# Editing a minibinder against a Mastigocoleus DUF1830 protein

The target was a DUF1830 domain-containing protein from Mastigocoleus.

Target sequence: MTQKFQAGQIVYLQEGDTRLYAEVIQVVASRQLCWVRPLFLEVKSGDEEPQITGLQEAFDLLWSISLFYPALDVEVINSICQISQEGSKSEMTPSICKQKLNEFIHRVWQSQKNANLSDEK

Starting binder: SNFLRYIPIQVGLSEVIEEAGSVEEAVEMAKEQYEEFKEEMGISESDYDEAIEVLADALEEIMANN

Co-folded model of the target and the binder:
């Protein structure tokens, strides 16, 4: 059976100007879910340099596979290098990273709920 | 409705799977973590109940492959 994503593949979720990049751990075919490990958040506003937040020690995410898109290698390599360098100099705590991640997840979830409210058709 | 398919589940699955001795134990450990996330996201009790069923099925498939 051909799966949509492969283990180790980098994927992303997007809401507005923000993307969550994550690594696929496993596709859960029986429920059409993707088990992913969050890697970083990217906020890209207009032509400015993207803002990257590394997500160390974030809990795994299990969510509908239909929400994820494949990432290009170039989108990820530079950001991972930046996070590795800044990790030794950053003062962002794991709890702040978790809060940022959960706020993003909430925005994606609310966006999906709003899209589904048009079921009168 | 399609809304229920998009409930996010955020749990330390890798740690739960490593520490649990069975699927049932993994589900119980994950439920504790998920209750905190449920409160943060404002997930209703009925959505929570469905999410737990989905999580249990997912853990069964994941642990069968390991």
């Amino acid at each position: 059976m051909t799966q949509k994503f492969q283990a180790g593949q980098i994927v992303y979720l997007q809401e507005g100007d923000t993307r969550l990049y994550a690594e696929v751990i496993q596709v859960v075919a029986s429920r059409q879910l993707c088990w992913v490990r969050p890697l970083f958040l990217e906020v890209k506003s207009g032509d400015e340099e993207p803002q990257i937040t590394g997500l160390q020690e974030a809990f795994d995410l299990l969510w509908s596979i239909s929400l994820f898109y494949p990432a290009l290698d170039v989108e990820v390599i530079n950001s991972i290098c930046q996070i590795s360098q800044e990790g030794s100099k950053s003062e962002m705590t794991p709890s702040i990273c978790k809060q940022k991640l959960n706020e993003f997840i909430h925005r994606v979830w609310q966006s999906q709920k709003n899209a589904n409210l048009s079921d009168e058709k | 409705s399609n809304f229920l398919r998009y409930i996010p589940i955020q749990v330390g699955l890798s740690e739960v799977i490593e520490e649990a001795g069975s699927v049932e134990e993994a589900v119980e450990m994950a439920k504790e973590q998920y209750e905190e996330f449920k409160e943060e996201m404002g997930i209703s009790e009925s959505d929570y109940d469905e999410a737990i069923e989905v999580l249990a099925d997912a853990l069964e498939e994941i642990m069968a492959n390991n």

All structures and binding effects here were computed, not measured in a laboratory.

## Step 1: R5L, P8V, I9T, E61P

In the binder's opening loop, R5 had no lasting contact, while P8 nestled against the target's W63, I105 and W109. Strand residue I9 paired backbones with target L62. E61, in the third helix, touched target V28 and hydrogen-bonded to A29 and S30.

Predicted binding was much weaker, and the starting sequence remained the working design. The variant could not be placed reliably on the target. Proline may have distorted the helix, but any of these replacements could have contributed.

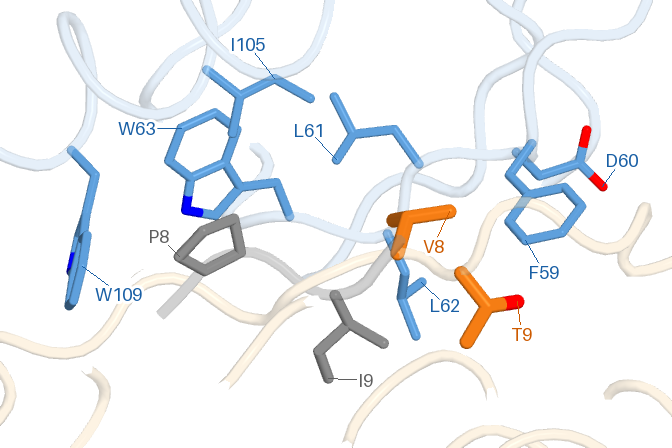
P8V and I9T, overlaid on the earlier pose near target L62, W63, I105 and W109, with old side chains gray, new ones orange and target residues blue. These views use one predicted model apiece and draw its polar contacts as dashes; the text follows the consensus of the predictions, so the two can differ.

## Step 2: F3D, G12Y, S14W, M41S

Loop residues F3 and G12 grazed the target, at N116 and at F59 and D60 respectively. S14, in the first helix, hydrogen-bonded to target D60. M41, in the second, lay against target N102, H106 and W109.

The set weakened predicted binding and was dropped. Y12 reached target A58, F59 and K98, but W14 lost the D60 bonds, S41 retained only faint contact and D3 had none. Those losses probably outweighed the tyrosine's gains.

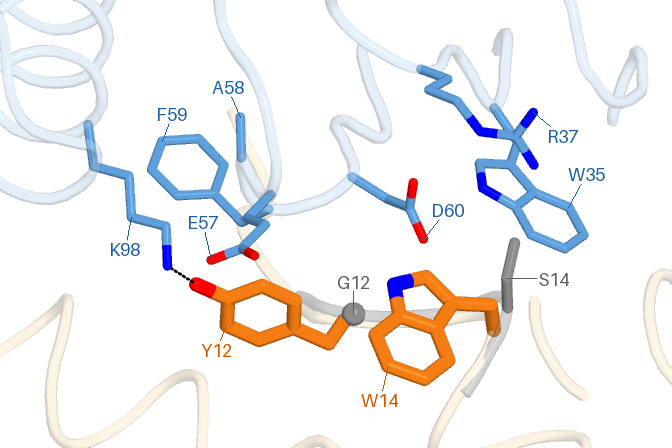
G12Y and S14W near target W35, F59, D60 and K98.

## Step 3: S14W, E40A, D57W, E61V

Besides the polar contacts of S14 and E61, this step involved second-helix E40, hydrogen-bonded to target N102, and third-helix D57, salt-bridged to target R31.

Predicted binding was weaker. W57 still touched R31 and V61 still touched V28, but all the replaced residues lost their polar bonds. Nonpolar contact apparently did not make up for them.

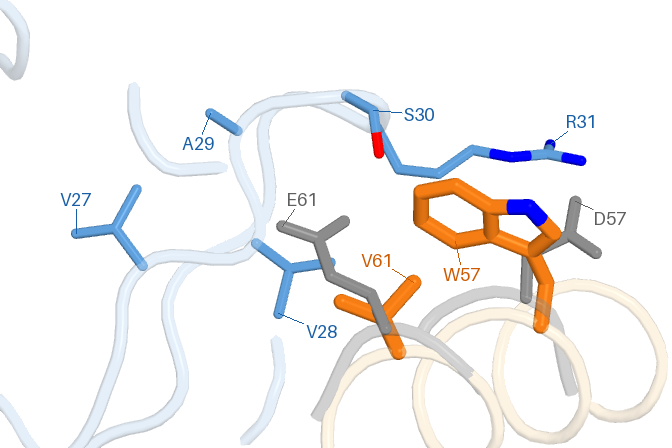
E61V and D57W beside the target segment from V27 to R31.

## Step 4: F37V, I43K, E61D

Second-helix F37 rested on target N102, loop residue I43 on target W109, and E61 against the target's V28 to S30.

The variant's predicted binding was far weaker. V37 and K43 made no lasting contacts. D61 kept a hydrogen bond to S30 but lost the backbone bonds and V28, suggesting that aspartate had the charge but not the reach.

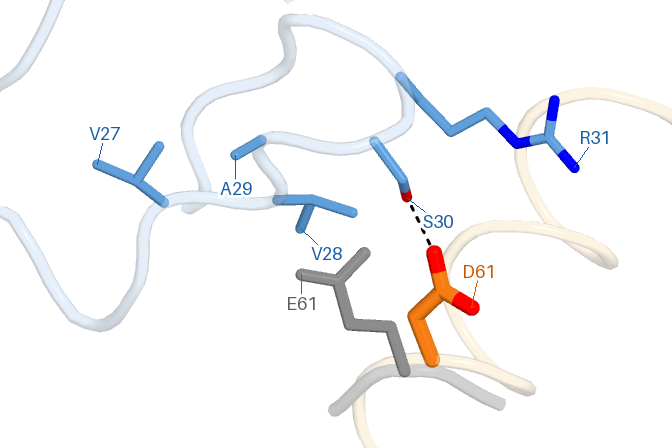
E61D beside target V28, A29 and S30.

## Step 5: Q33E, E61L, I62L, N65T

Second-helix Q33 lay against target F59. Next to E61, I62 touched target V28 and W35, and loop residue N65 brushed target Q26.

Weaker predicted binding left the working design unchanged. L62 and T65 both engaged Q26, but E33 loosened from F59, and L61 could not hydrogen-bond to the A29–S30 loop, a plausible cost.

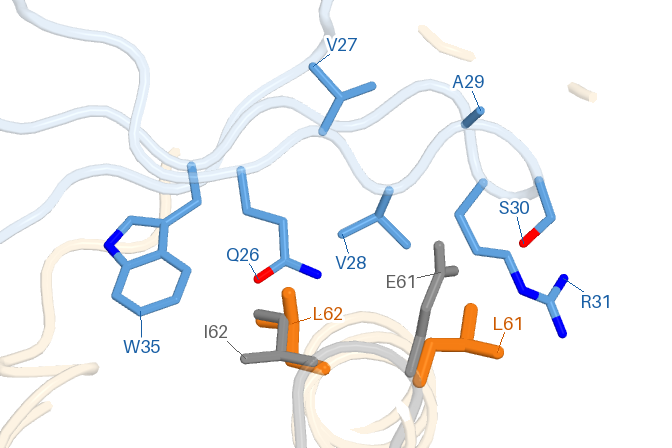
E61L and I62L near target Q26, V28, S30 and W35.

## Step 6: Q10L, G12P, I43M

Q10, on the binder's strand, touched only target F59. G12 skimmed target F59 and D60, and I43 sat against target W109.

Predicted binding became stronger, and all three replacements entered the working design. L10 reached target F59, L61, L101 and I105, a hydrophobic pocket that probably suited leucine better than glutamine. P12 settled against F59 and may have stiffened the loop, while M43 kept the W109 contact. Their separate contributions were unknown.

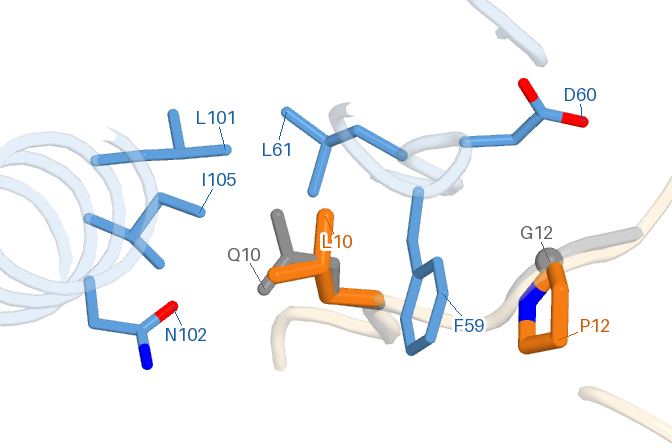
Q10L and G12P among target F59, L61, L101 and I105.

## Step 7: Y6N, L10V, P12G, E36D

Loop residue Y6 touched target S64, L67 and Q112, with backbone-mediated hydrogen bonds to W63 and W109. L10 occupied its pocket, P12 met target F59, and second-helix E36 formed a salt bridge with target K98.

Predicted binding was about the same, and the set was not kept. N6 held only the W63 bond, V10 touched only F59, G12 made slight contact and D36 lost the bridge. The contacts did not explain why so many losses cost so little.

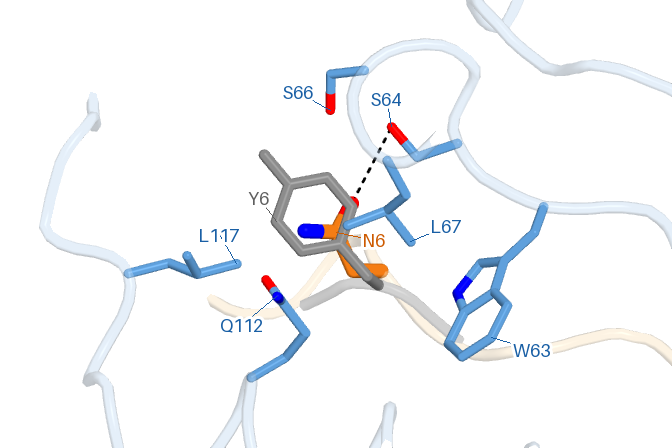
Y6N near target W63, S64, L67 and Q112.

## Step 8: Y6F, L10M, L13A, D47V

Y6 and L10 began with those same contacts. First-helix L13 lay against target W35 and D60, and third-helix D47 against target W109.

This combination gave weaker predicted binding. F6 preserved most of tyrosine's contacts and V47 stayed on W109, but M10 reached only F59 and A13 lost touch. Since retreat from the pocket had been tolerated in step 7, shortening L13 was a reasonable suspect.

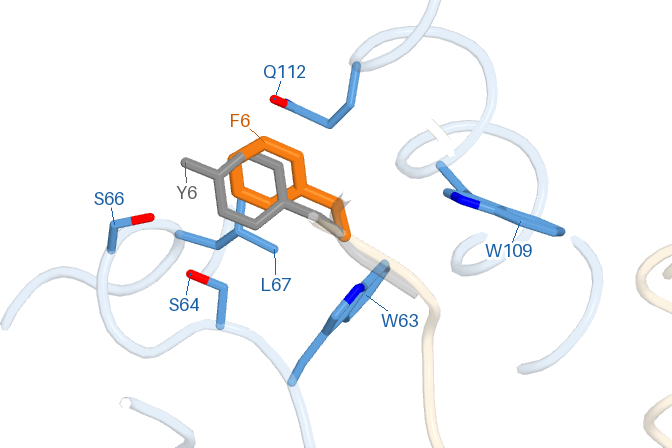
Y6F near target W63, L67, W109 and Q112.

## Step 9: Y6N, S14R, K38S, V54I

Y6 lay along target S64, L67 and Q112, and S14 hydrogen-bonded to target D60. Second-helix K38 had no lasting contact, and third-helix V54 touched target L33.

The result was stronger predicted binding, making this the new working design. R14 formed a salt bridge with D60 and lay against target W35 and R37, despite the latter's positive charge. Arginine can pair with an acid while covering an aromatic ring, which may explain the gain, though it was not tested alone. N6 kept just its W63 bond, S38 stayed clear and I54 made only light contact.

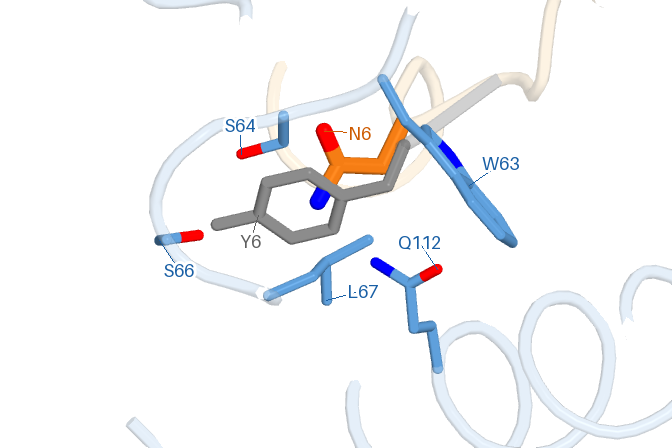
Y6N beside target W63, S64, L67 and Q112.

## Step 10: N6Y, L10R, P12G, I54V

N6 bonded through the backbone to target W63, L10 sat in the pocket, P12 rested on target F59, and I54 grazed target R31 and L33.

Predicted binding turned out much weaker. Y6, G12 and V54 all restored starting residues, leaving R10 as the unfamiliar one. It hydrogen-bonded to the F59 backbone and target N102 but lost L101. Placing a charge among hydrophobic side chains was probably expensive.

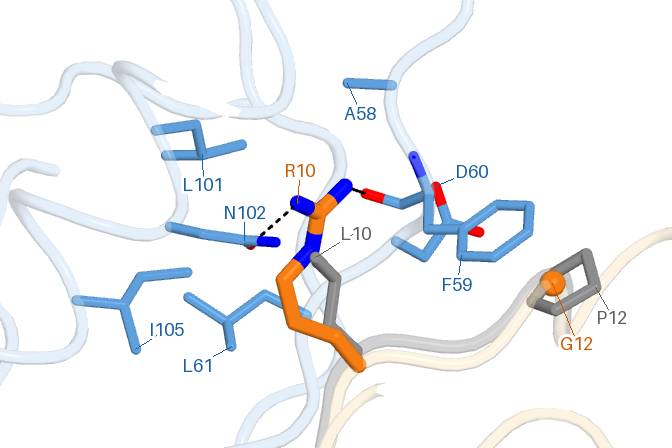
L10R and P12G near target F59, L61, L101, N102 and I105.

## Step 11: N6Y, P12F, L13K, R14I

Along with N6 and P12, this step changed L13, which touched target W35 and L62, and R14, the partner of target D60.

Predicted binding weakened sharply. I14 lost the salt bridge, and the strand appeared to slip: L10 took over from I9 in pairing with target L62, F12 paired with D60, and K13 moved to F59. The shift drew P8 away from target W63 and I105, a likely part of the cost.

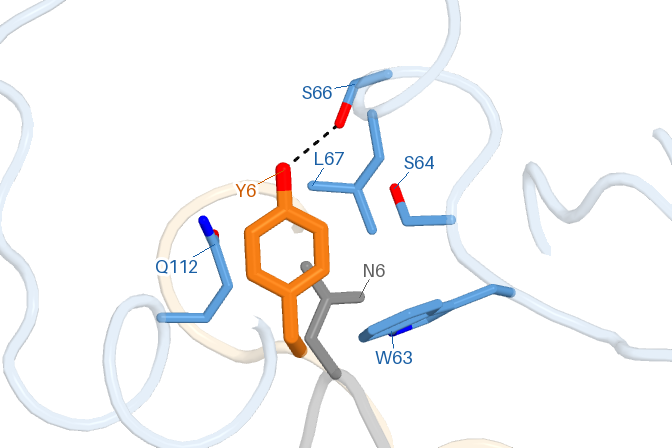
N6Y near target W63, S64, L67 and Q112.

## Step 12: V11R, E53D, E61A

Strand residue V11 paired backbones with target D60. In the third helix, E53 brushed target R31 and E61 bonded to the target's A29–S30 loop.

Predicted binding was far weaker, with no dependable model of the complex. Alanine could not supply E61's side-chain bonds, and arginine may have disturbed the strand, but the cause remained uncertain.

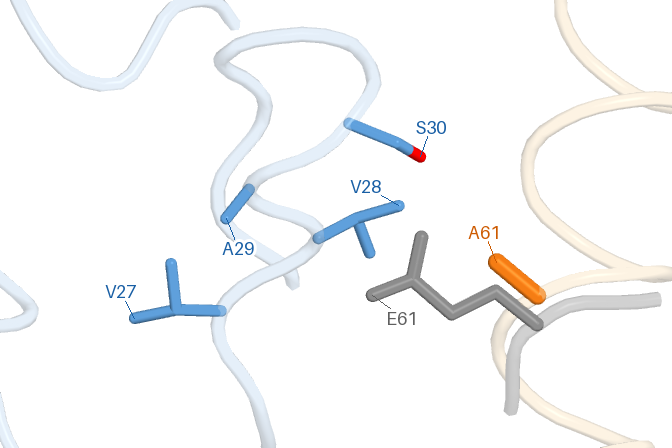
E61A beside target V27, V28, A29 and S30.

## Step 13: E40Q, I54V, A58K

E40 hydrogen-bonded to target N102, and I54 lightly touched target R31 and L33. Third-helix A58 sat at the edge of contact with target V28, L33 and L62.

Much weaker predicted binding followed. Q40 kept its bond, V54 touched R31, and K58 reached target Q26, V28 and W35. However, binder residues I17, D57 and E61 lost packing contacts, suggesting that lysine crowded a space suited to alanine.

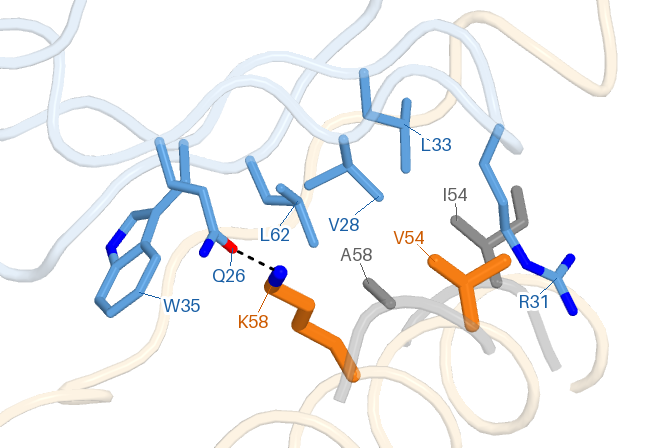
A58K and I54V near target Q26, V28, R31, L33 and W35.

## Step 14: P8K, R14M, E36L

P8 fitted against target W63, I105 and W109. R14 and E36 formed salt bridges with target D60 and K98, respectively.

The replacements left predicted binding much weaker. K8 touched target L33 and W63 but lost I105 and W109. Both bridges disappeared, as did V11's backbone pairing. Lysine was probably a poor substitute for a compact ring on this hydrophobic patch.

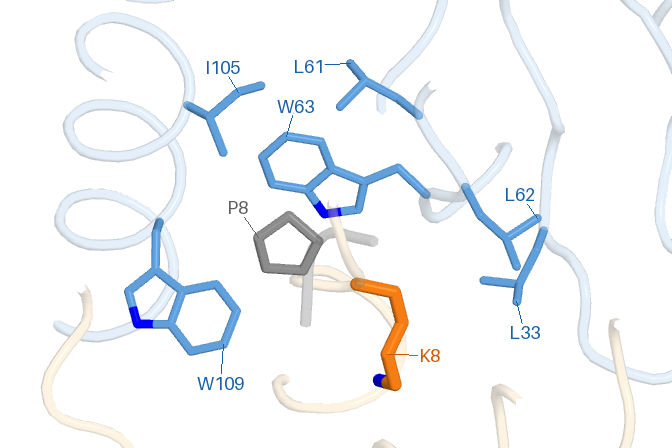
P8K among target L33, W63, I105 and W109.

## Step 15: I7Y, F37H, M41T, E61L

Loop residue I7 skimmed target L62, W63 and W109. F37 and M41 together covered target N102, I105, H106 and W109, while E61 held the A29–S30 loop.

Here predicted binding was far weaker. Y7 engaged W63 and W109, but H37 and T41 made only faint contact, and L61 touched target V28 and R31 without hydrogen bonding. Covering the target's helix seemed to need larger, greasier side chains.

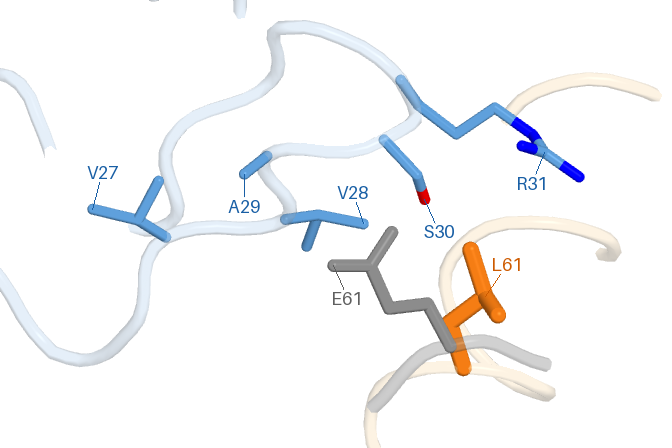
E61L beside target V28, A29, S30 and R31.

## Step 16: L4F, P8E, E36Q, I62Q

Loop residue L4 grazed target N116, and E36 paired with target K98. P8 and I62 lay on hydrophobic patches around the target's W63 and W35, respectively.

Predicted binding was much weaker, and the variant found no reliable placement. Polar side chains on both patches may have been responsible, though there were no trustworthy contacts to check.

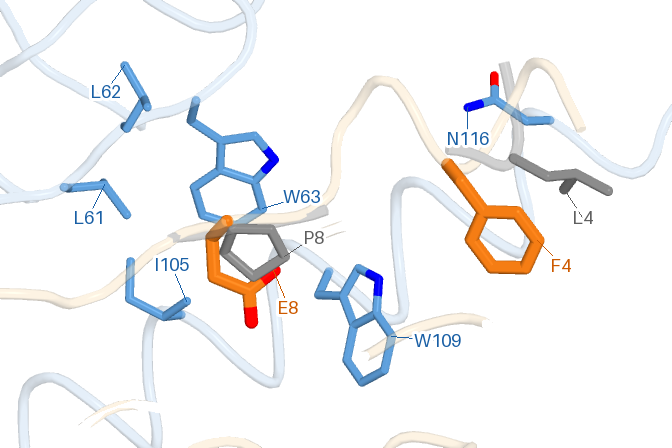
P8E and L4F near target W63, I105, W109 and N116.

## Step 17: F3Y, V11I, D47E, E60K

F3 brushed target N116, V11 paired with target D60, and D47 touched target W109. The binder's E60, in the third helix, had no lasting contact.

Predicted binding was essentially unchanged, so the working design stood. Y3 and I11 behaved like their predecessors, and K60 stayed clear of the target. E47 added a salt bridge to target K113 without evident net benefit, perhaps because exposed charge pairs compete with water.

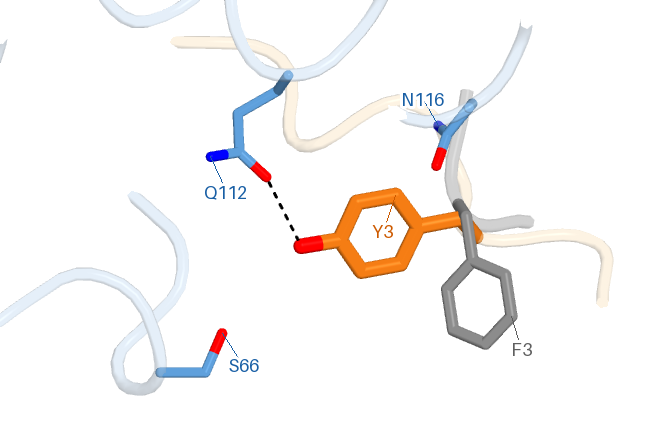
F3Y near target S66, Q112 and N116.

## The resulting design

The best design came from step 9 and carried Y6N, Q10L, G12P, S14R, K38S, I43M and V54I. Its predicted binding was far stronger than the starting binder's, and its interface was modelled with confidence.

Final binder: SNFLRNIPILVPLREVIEEAGSVEEAVEMAKEQYEEFSEEMGMSESDYDEAIEILADALEEIMANN

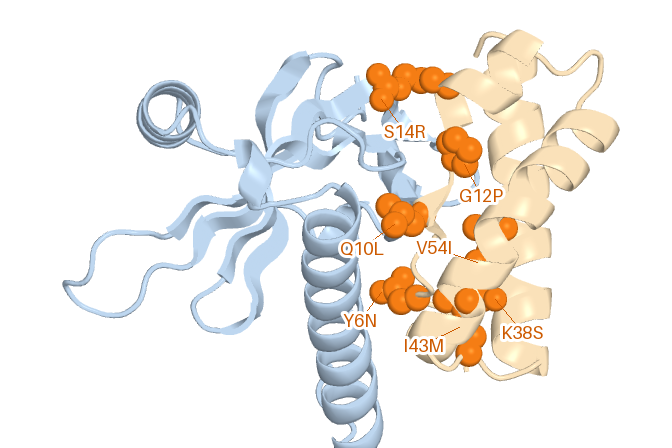
The whole final complex, with the target pale blue, the binder pale orange and side chains that differ from the start as orange spheres.

## What this target wants from a binder

The predictions favored a short binder strand whose residues 9 and 11 paired with the backbone of target L62 and D60. Beside it, they favored proline at 8 against target W63, I105 and W109, and leucine at 10 in the F59, L61, L101 and I105 pocket, although one variant tolerated valine. The best design also used the binder's L13, I17 and I62 around target W35, and its F37, M41 and M43 along the target helix from N102 to W109.

The favored polar anchors were arginine at binder position 14, facing target D60, and glutamate at 61, bonded to the target's A29–S30 loop. Every variant that replaced E61 or P8 had weaker predicted binding.

The predictions argued against charges at binder positions 8 and 10, smaller or more polar residues at 37 and 41, a long side chain at 58, and nonpolar substitutes at 14 and 61. Because replacements always came in groups, these preferences remain inferences from recurring patterns.